Substitutions in a nanobody modelled against a bacterial glycogen-binding domain

The surface covered by the nanobody (VHH) was a patch of strands and loops on a bacterial AMP-activated protein kinase glycogen-binding domain-containing protein. It offered aromatic and aliphatic side chains, scattered charges and exposed backbone. All structures and binding outcomes described here came from computation, and none was measured.

Target sequence: MATHNAGKKKVVFSCKANPGDEVFIAGSFNDWEPAAIPLVDEKGDGNFQKTLFLPKGRHEYKFVINGVWSLDTSCPEWTSNGMGSLNSVIDVQ

Starting nanobody: QVQLQESGGGLVQAGGSLRLSCAASGSISGNAMWTWYRQAPGKQREWVATMGPNGKIKYASSVEGRFTLSRDNAKNTVYLQMNSLKPEDTAVYYCNLAEGYREYWGQGTQVTVSS

Predicted complex (target, then binder):
Amino acid sequence: MATHNAGKKKVVFSCKANPGDEVFIAGSFNDWEPAAIPLVDEKGDGNFQKTLFLPKGRHEYKFVINGVWSLDTSCPEWTSNGMGSLNSVIDVQ
Amino acid sequence: QVQLQESGGGLVQAGGSLRLSCAASGSISGNAMWTWYRQAPGKQREWVATMGPNGKIKYASSVEGRFTLSRDNAKNTVYLQMNSLKPEDTAVYYCNLAEGYREYWGQGTQVTVSS
């Protein structure tokens, strides 16, 4: 079986939104599929989280909240996506 | 709930300067990211400059050294000081505010740089 988890690191993504919202993360790691990776608000207080295992290196992402793409405004790094918007950037160590 | 209003655009000769303002109405809380974009007729919208949540500022290479982004927290306003303007800077300039899980756009302000 392939060792596709080798070299991957645990990364926790958090997004503050309203209780009851549908929140996803999309990025370079999932071909920007907008509804494939949901975040969960376990406490019902609007704090949505998801743990991913990502390879070391640079990844770009956005949140998708009720179908609307949003930057992670808590992320200190961003880049132009060449399409008139920005992506959040994480560099997994 | 937040509305953005750009101002300060106009006609200016090449080599001149303009200062754009983007004022936010309503309450702004938490981390905020302020961005200027521009779009010339028939072209794709282009990123110009962003002030990130920690106050870090990044510029597009085409404007770095000529444009300066600054903020007046008391007025909920960001400014784009544009110096050494070139005809290639001609565009409608749009302000964008990302705050929490929302993004807001202004209506745009026209900048025209004559040769």

Numbering is sequential along each chain, without an antibody scheme, and residues belong to the binder unless assigned to the target. Initially, framework residues Y37, R45 and W47 covered target S80, G84, S85 and L86. M33 in CDR1 and T50, K56 and K58 in CDR2 surrounded target W78, while CDR3 reached target T73 and the region around target K16. Each design was made from, and compared with, the best so far, called the parent.

Design 1 combined N31S in CDR1 with G100H in CDR3, and predicted affinity rose. S31 gave up a marginal contact with target T73 and S74, while H100 kept the backbone hydrogen bond to target T73. Nearby, Y101 exchanged its contacts with target A17 and N18 for packing against target C15, F63 and D72. This reseating may have helped, although neither substitution could be credited alone. The design became the parent.

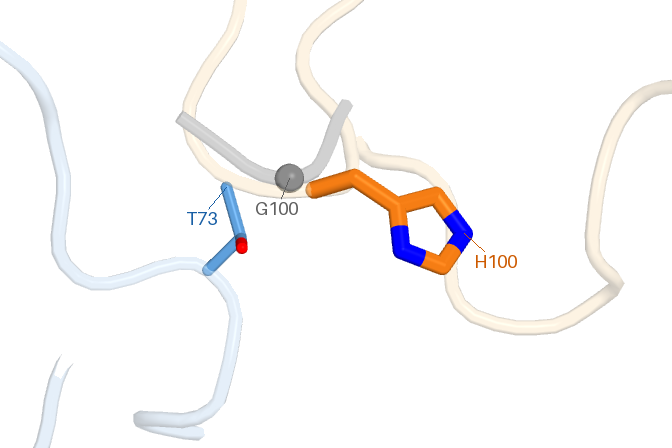
G100H beside target T73, with the old side chain gray, the new one orange and the target blue. Dashes in these pictures mark polar contacts in a single prediction; some don't hold up in repeat predictions, and the text doesn't count them.

Design 2, P53L in CDR2, scored far below the parent. Proline had rested on target P76, and leucine also reached target S74. However, Y101 lost target C15 and F63 and its backbone hydrogen bond to target S70, suggesting that the change had disturbed a distant part of the interface.

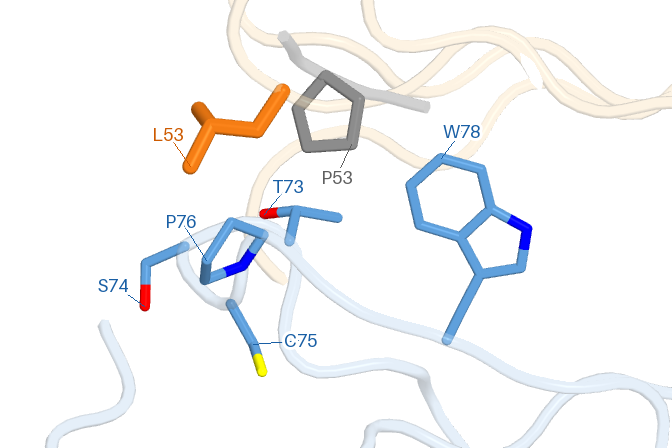
P53L near target S74 and P76.

Design 3 carried R102T and E103K in CDR3 and was computed to be strongly unfavorable. No reliable binding arrangement emerged. In the parent, R102 had grazed target N18 and S70, and E103 target K62 and L71. A lysine at 103 might have been repelled by target K62.

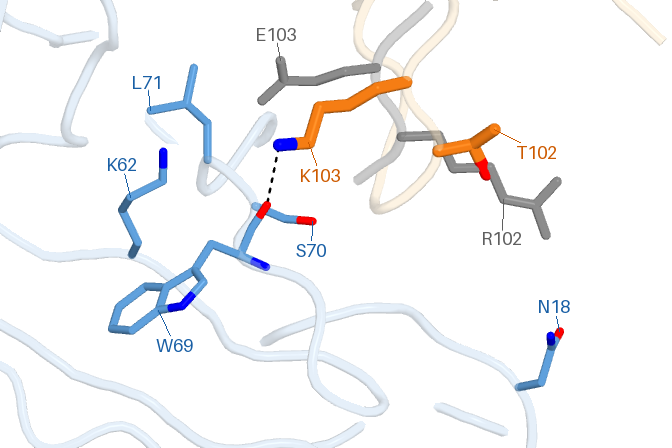
E103K and R102T with target N18, K62, S70 and L71.

With H100N alone, design 4 outperformed the parent in silico and replaced it. Asparagine made the same backbone hydrogen bond to target T73 as histidine, so the contacts did not explain the gain.

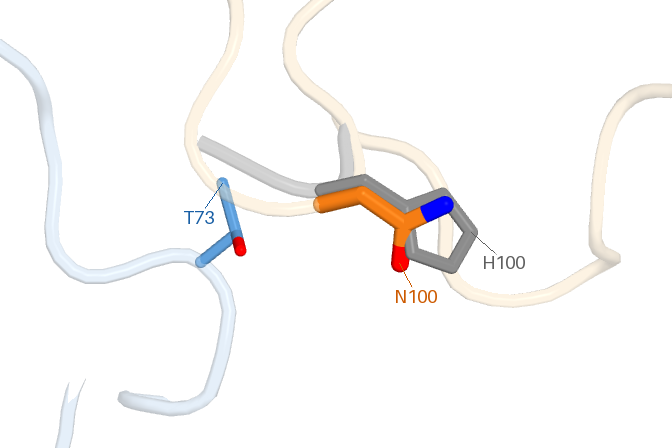
H100N beside target T73.

In design 5, M33A and N100Y made the modelled interaction much weaker. The complex could not be placed with confidence. Alanine removed most of a side chain that had packed against target L71 and W78, and tyrosine added bulk beside the hydrogen bond to target T73. Either could have been responsible.

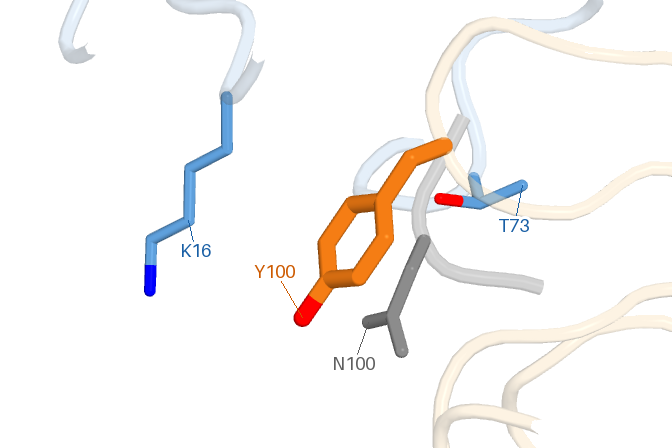
N100Y with target K16 and T73.

Predicted affinity fell sharply for design 6, which paired M33V with T35L in CDR1. Again the binding geometry was uncertain. Valine may have been too short to bridge target L71 and W78, or leucine too large where T35 had only brushed target L86.

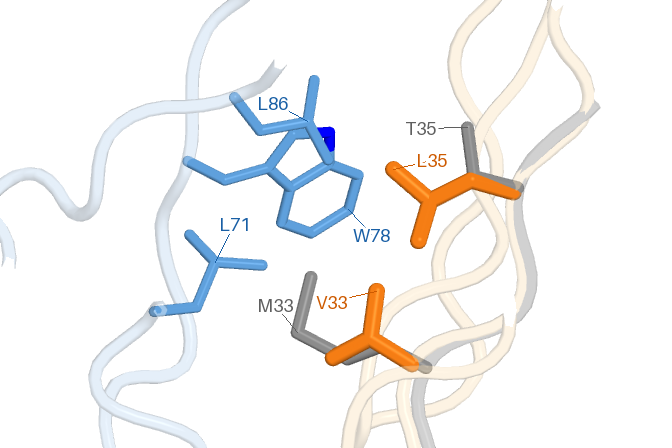
M33V and T35L, laid onto the parent's pose, with target L71, W78 and L86.

Design 7, with K58F and E103Q, underperformed by a wide margin in silico and yielded no dependable pose. K58 had formed a salt bridge with target E77, hydrogen-bonded to the backbone of target W78 and packed against that residue. Phenylalanine could supply neither polar interaction. Glutamine also removed the negative charge near target K62, leaving the cause unresolved.

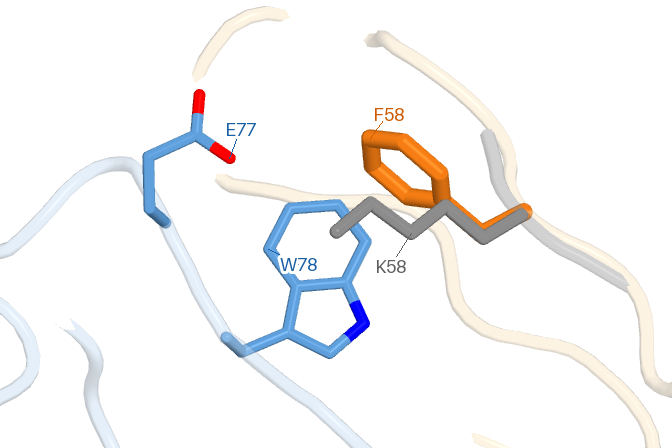
K58F, laid onto the parent's pose, with target E77 and W78.

Design 8 introduced T50A and P53I in CDR2 and scored well below the parent. Threonine had touched target W78 and L86, whereas alanine reached only the tryptophan. Isoleucine extended the contact at 53 to target S74 and C75, but M33 lost target L71 and K56 lost target W78. Thinner hydrophobic packing was a plausible cause.

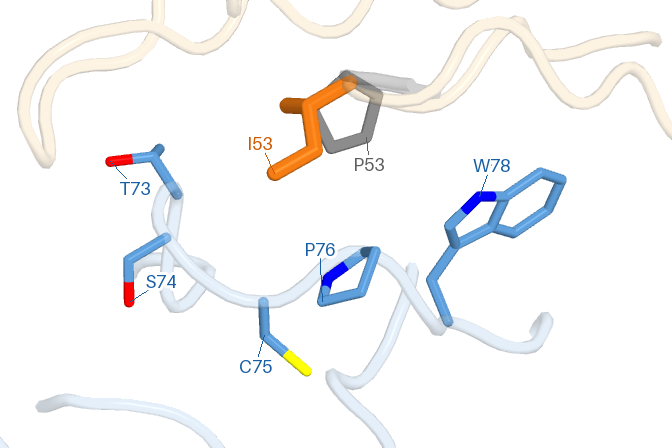
P53I with target S74, C75 and P76.

P53K and Y101F left predicted affinity essentially unchanged in design 9, and the parent was retained. Lysine stayed against target P76 and added hydrogen bonds to the backbone of target T73 and S74. Phenylalanine reproduced the tyrosine's packing against target C15, K16, F63 and D72 and its backbone hydrogen bonds to target S70 and T73. The hydroxyl therefore appeared dispensable, unless the lysine masked its loss.

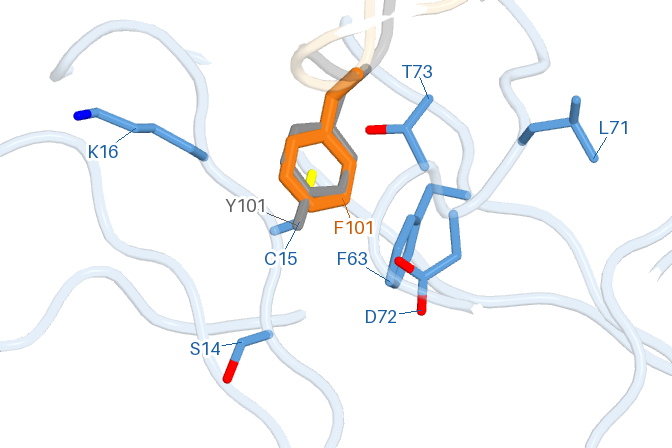
Y101F among target C15, K16, F63 and D72.

For design 10, K56V with K58Q was computed to be unfavorable. Both new side chains still packed against target W78, but the salt bridges to target E77 and the hydrogen bond to the target W78 backbone disappeared. A new hydrogen bond from E103 to the backbone of target L71 apparently did not compensate.

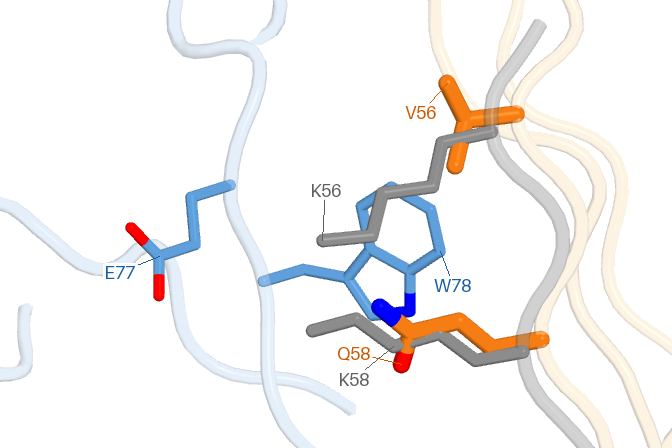
K58Q and K56V with target E77 and W78.

The modelled interaction became far weaker with Y101A in design 11. Alanine kept the backbone hydrogen bond to target S70 but lost the one to target T73, along with all packing against target C15, K16, F63 and D72. Together with the phenylalanine result, this implicated the aromatic ring, whose broad face can cover several neighbors at once.

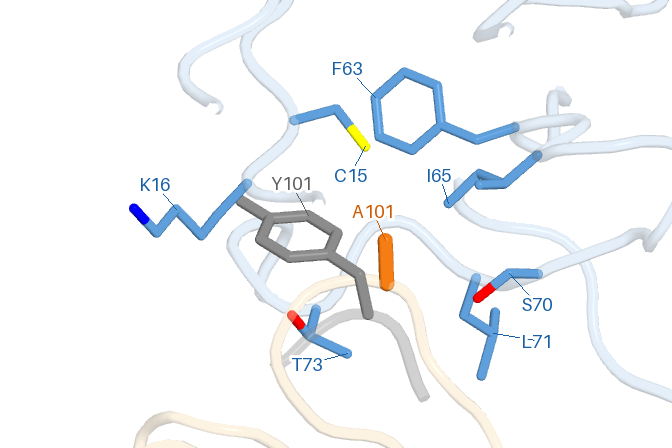
Y101A with target C15, K16, F63, S70 and T73.

Design 12 combined M33F with E99Q in CDR3 and scored above the parent. Phenylalanine kept the methionine's contacts with target L71 and W78 and added target T73, while position 99 only skimmed target T73 before and after. A rigid ring may have filled this largely hydrophobic site better, but removing the charge at 99 could also have contributed. Both substitutions were carried forward in the new parent.

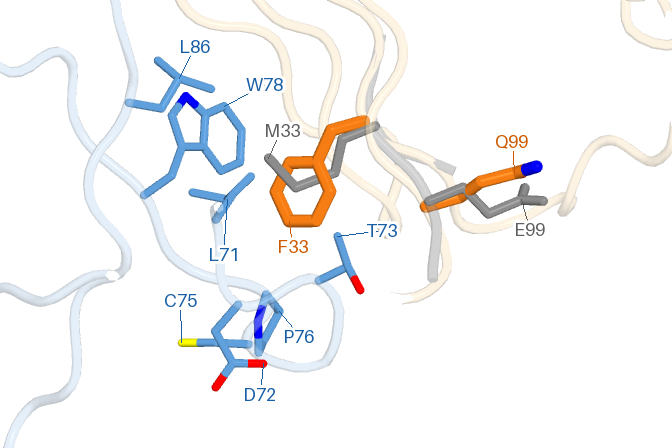
M33F and E99Q with target L71, T73 and W78.

In design 13, G30T in CDR1 accompanied P53L, and predicted affinity fell. Position 30 made no stable contact with the target in either form, and leucine lay against target P76 as proline had. The only addition, a hydrogen bond from framework Q44 to the backbone of target G82, did not account for the decline.

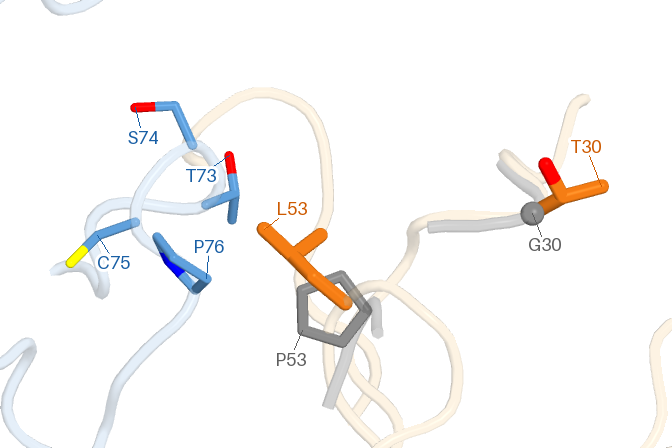
P53L and G30T, with target T73 through P76.

Design 14, pairing S29L in CDR1 with P53L, underperformed the parent in silico. Neither serine nor leucine at 29 engaged the target consistently, and position 53 remained on target P76. The contacts offered no explanation.

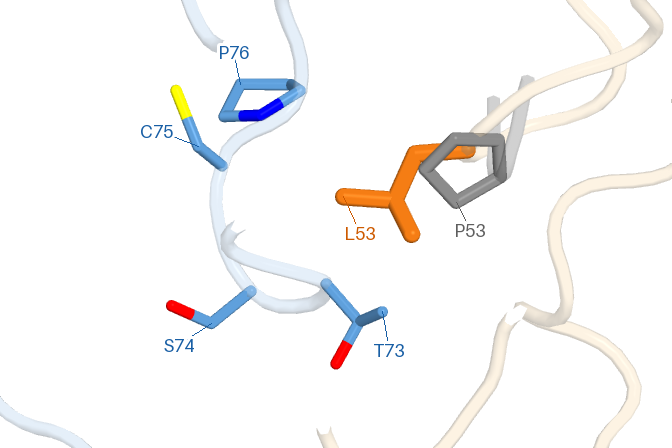
P53L beside target S74, C75 and P76.

Design 15 placed P53L alone on the current parent and was computed to be unfavorable, though less so than in design 2. Contact with target P76 persisted. Leucine was thus sufficient for a decline and probably contributed to those of designs 13 and 14. Proline's backbone rigidity may have helped shape CDR2, although design 9 suggested it was not essential.

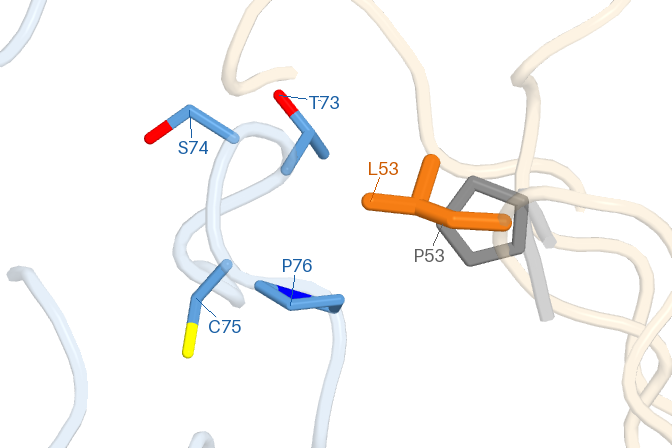
P53L with target T73 through P76.

Design 16, with P53L and N54D in CDR2, scored about level with the parent and was not adopted. Leucine shifted from target P76 to target S74, and aspartate lost the asparagine's faint contact with target P76. N54D thus appeared to offset the cost of leucine, for reasons the contacts left unclear.

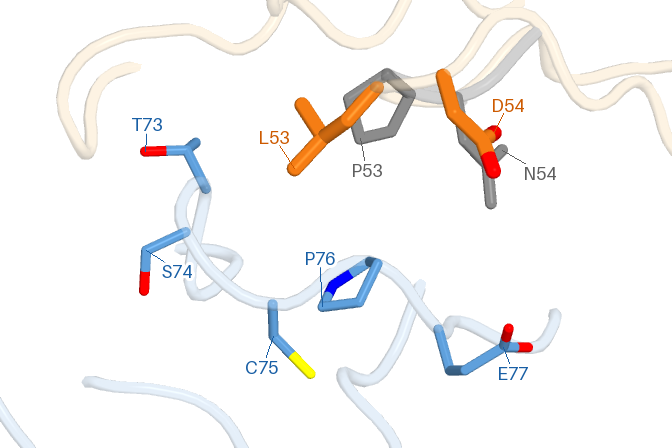
P53L and N54D near target S74, P76 and E77.

R102T alone had no appreciable effect on predicted affinity in design 17, so the parent stood. Arginine had lightly touched target N18 and S70, and threonine retained only the latter. This tolerance pointed to E103K as the likelier cause of the drop in design 3, although the parents differed.

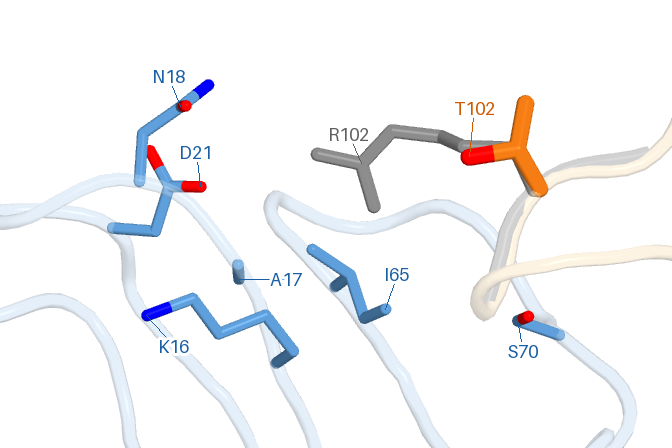
R102T near target N18 and S70.

With T50I, design 18 scored far below the parent. No trustworthy complex was obtained. Threonine had fitted against target W78 and L86, and the larger isoleucine may have crowded that site or removed a useful hydroxyl.

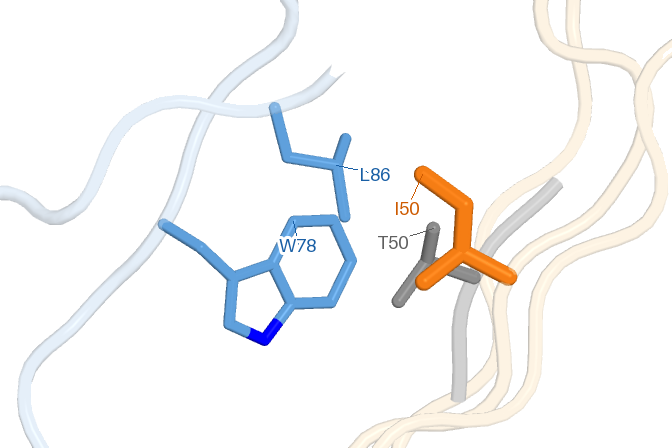
T50I with target W78 and L86.

Design 12 was the best overall, carrying N31S, M33F, E99Q and G100N relative to the start. It scored far above the starting nanobody, and its interface was predicted with confidence. In this model E103 formed a salt bridge with target K62, while K56 and K58 contacted target W78 without their earlier salt bridges to target E77.

Final nanobody: QVQLQESGGGLVQAGGSLRLSCAASGSISGSAFWTWYRQAPGKQREWVATMGPNGKIKYASSVEGRFTLSRDNAKNTVYLQMNSLKPEDTAVYYCNLAQNYREYWGQGTQVTVSS

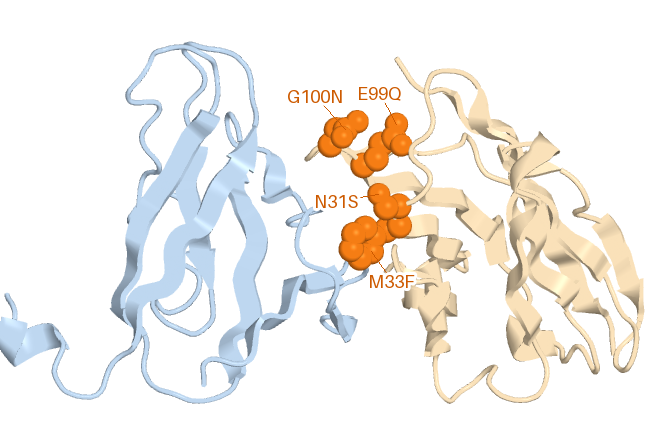
The final complex, with the target pale blue, the binder pale orange and side chains differing from the start as orange spheres.

Overall, the predictions favored an aromatic ring at 101 against target C15, K16, F63 and D72, with backbone hydrogen bonds to target S70 and T73. They also favored a large hydrophobic residue at 33 across target L71, T73 and W78, with phenylalanine, paired with Q99, faring best. Threonine was preferred at 50, between target W78 and L86, and asparagine at 100, whose backbone bonded to target T73. Lysines at 56 and 58 beside target E77 and W78, and glutamate at 103 facing target K62, appeared worth keeping, though they were changed only in paired substitutions. Framework Y37, R45 and W47 covered target S80 and G84 through L86 but were never varied. Position 102 tolerated threonine, and nothing improved on proline at 53. The predictions argued against alanine at 101, isoleucine at 50 and leucine at 53 without D54, and less directly against small residues at 33 or a positive charge at 103.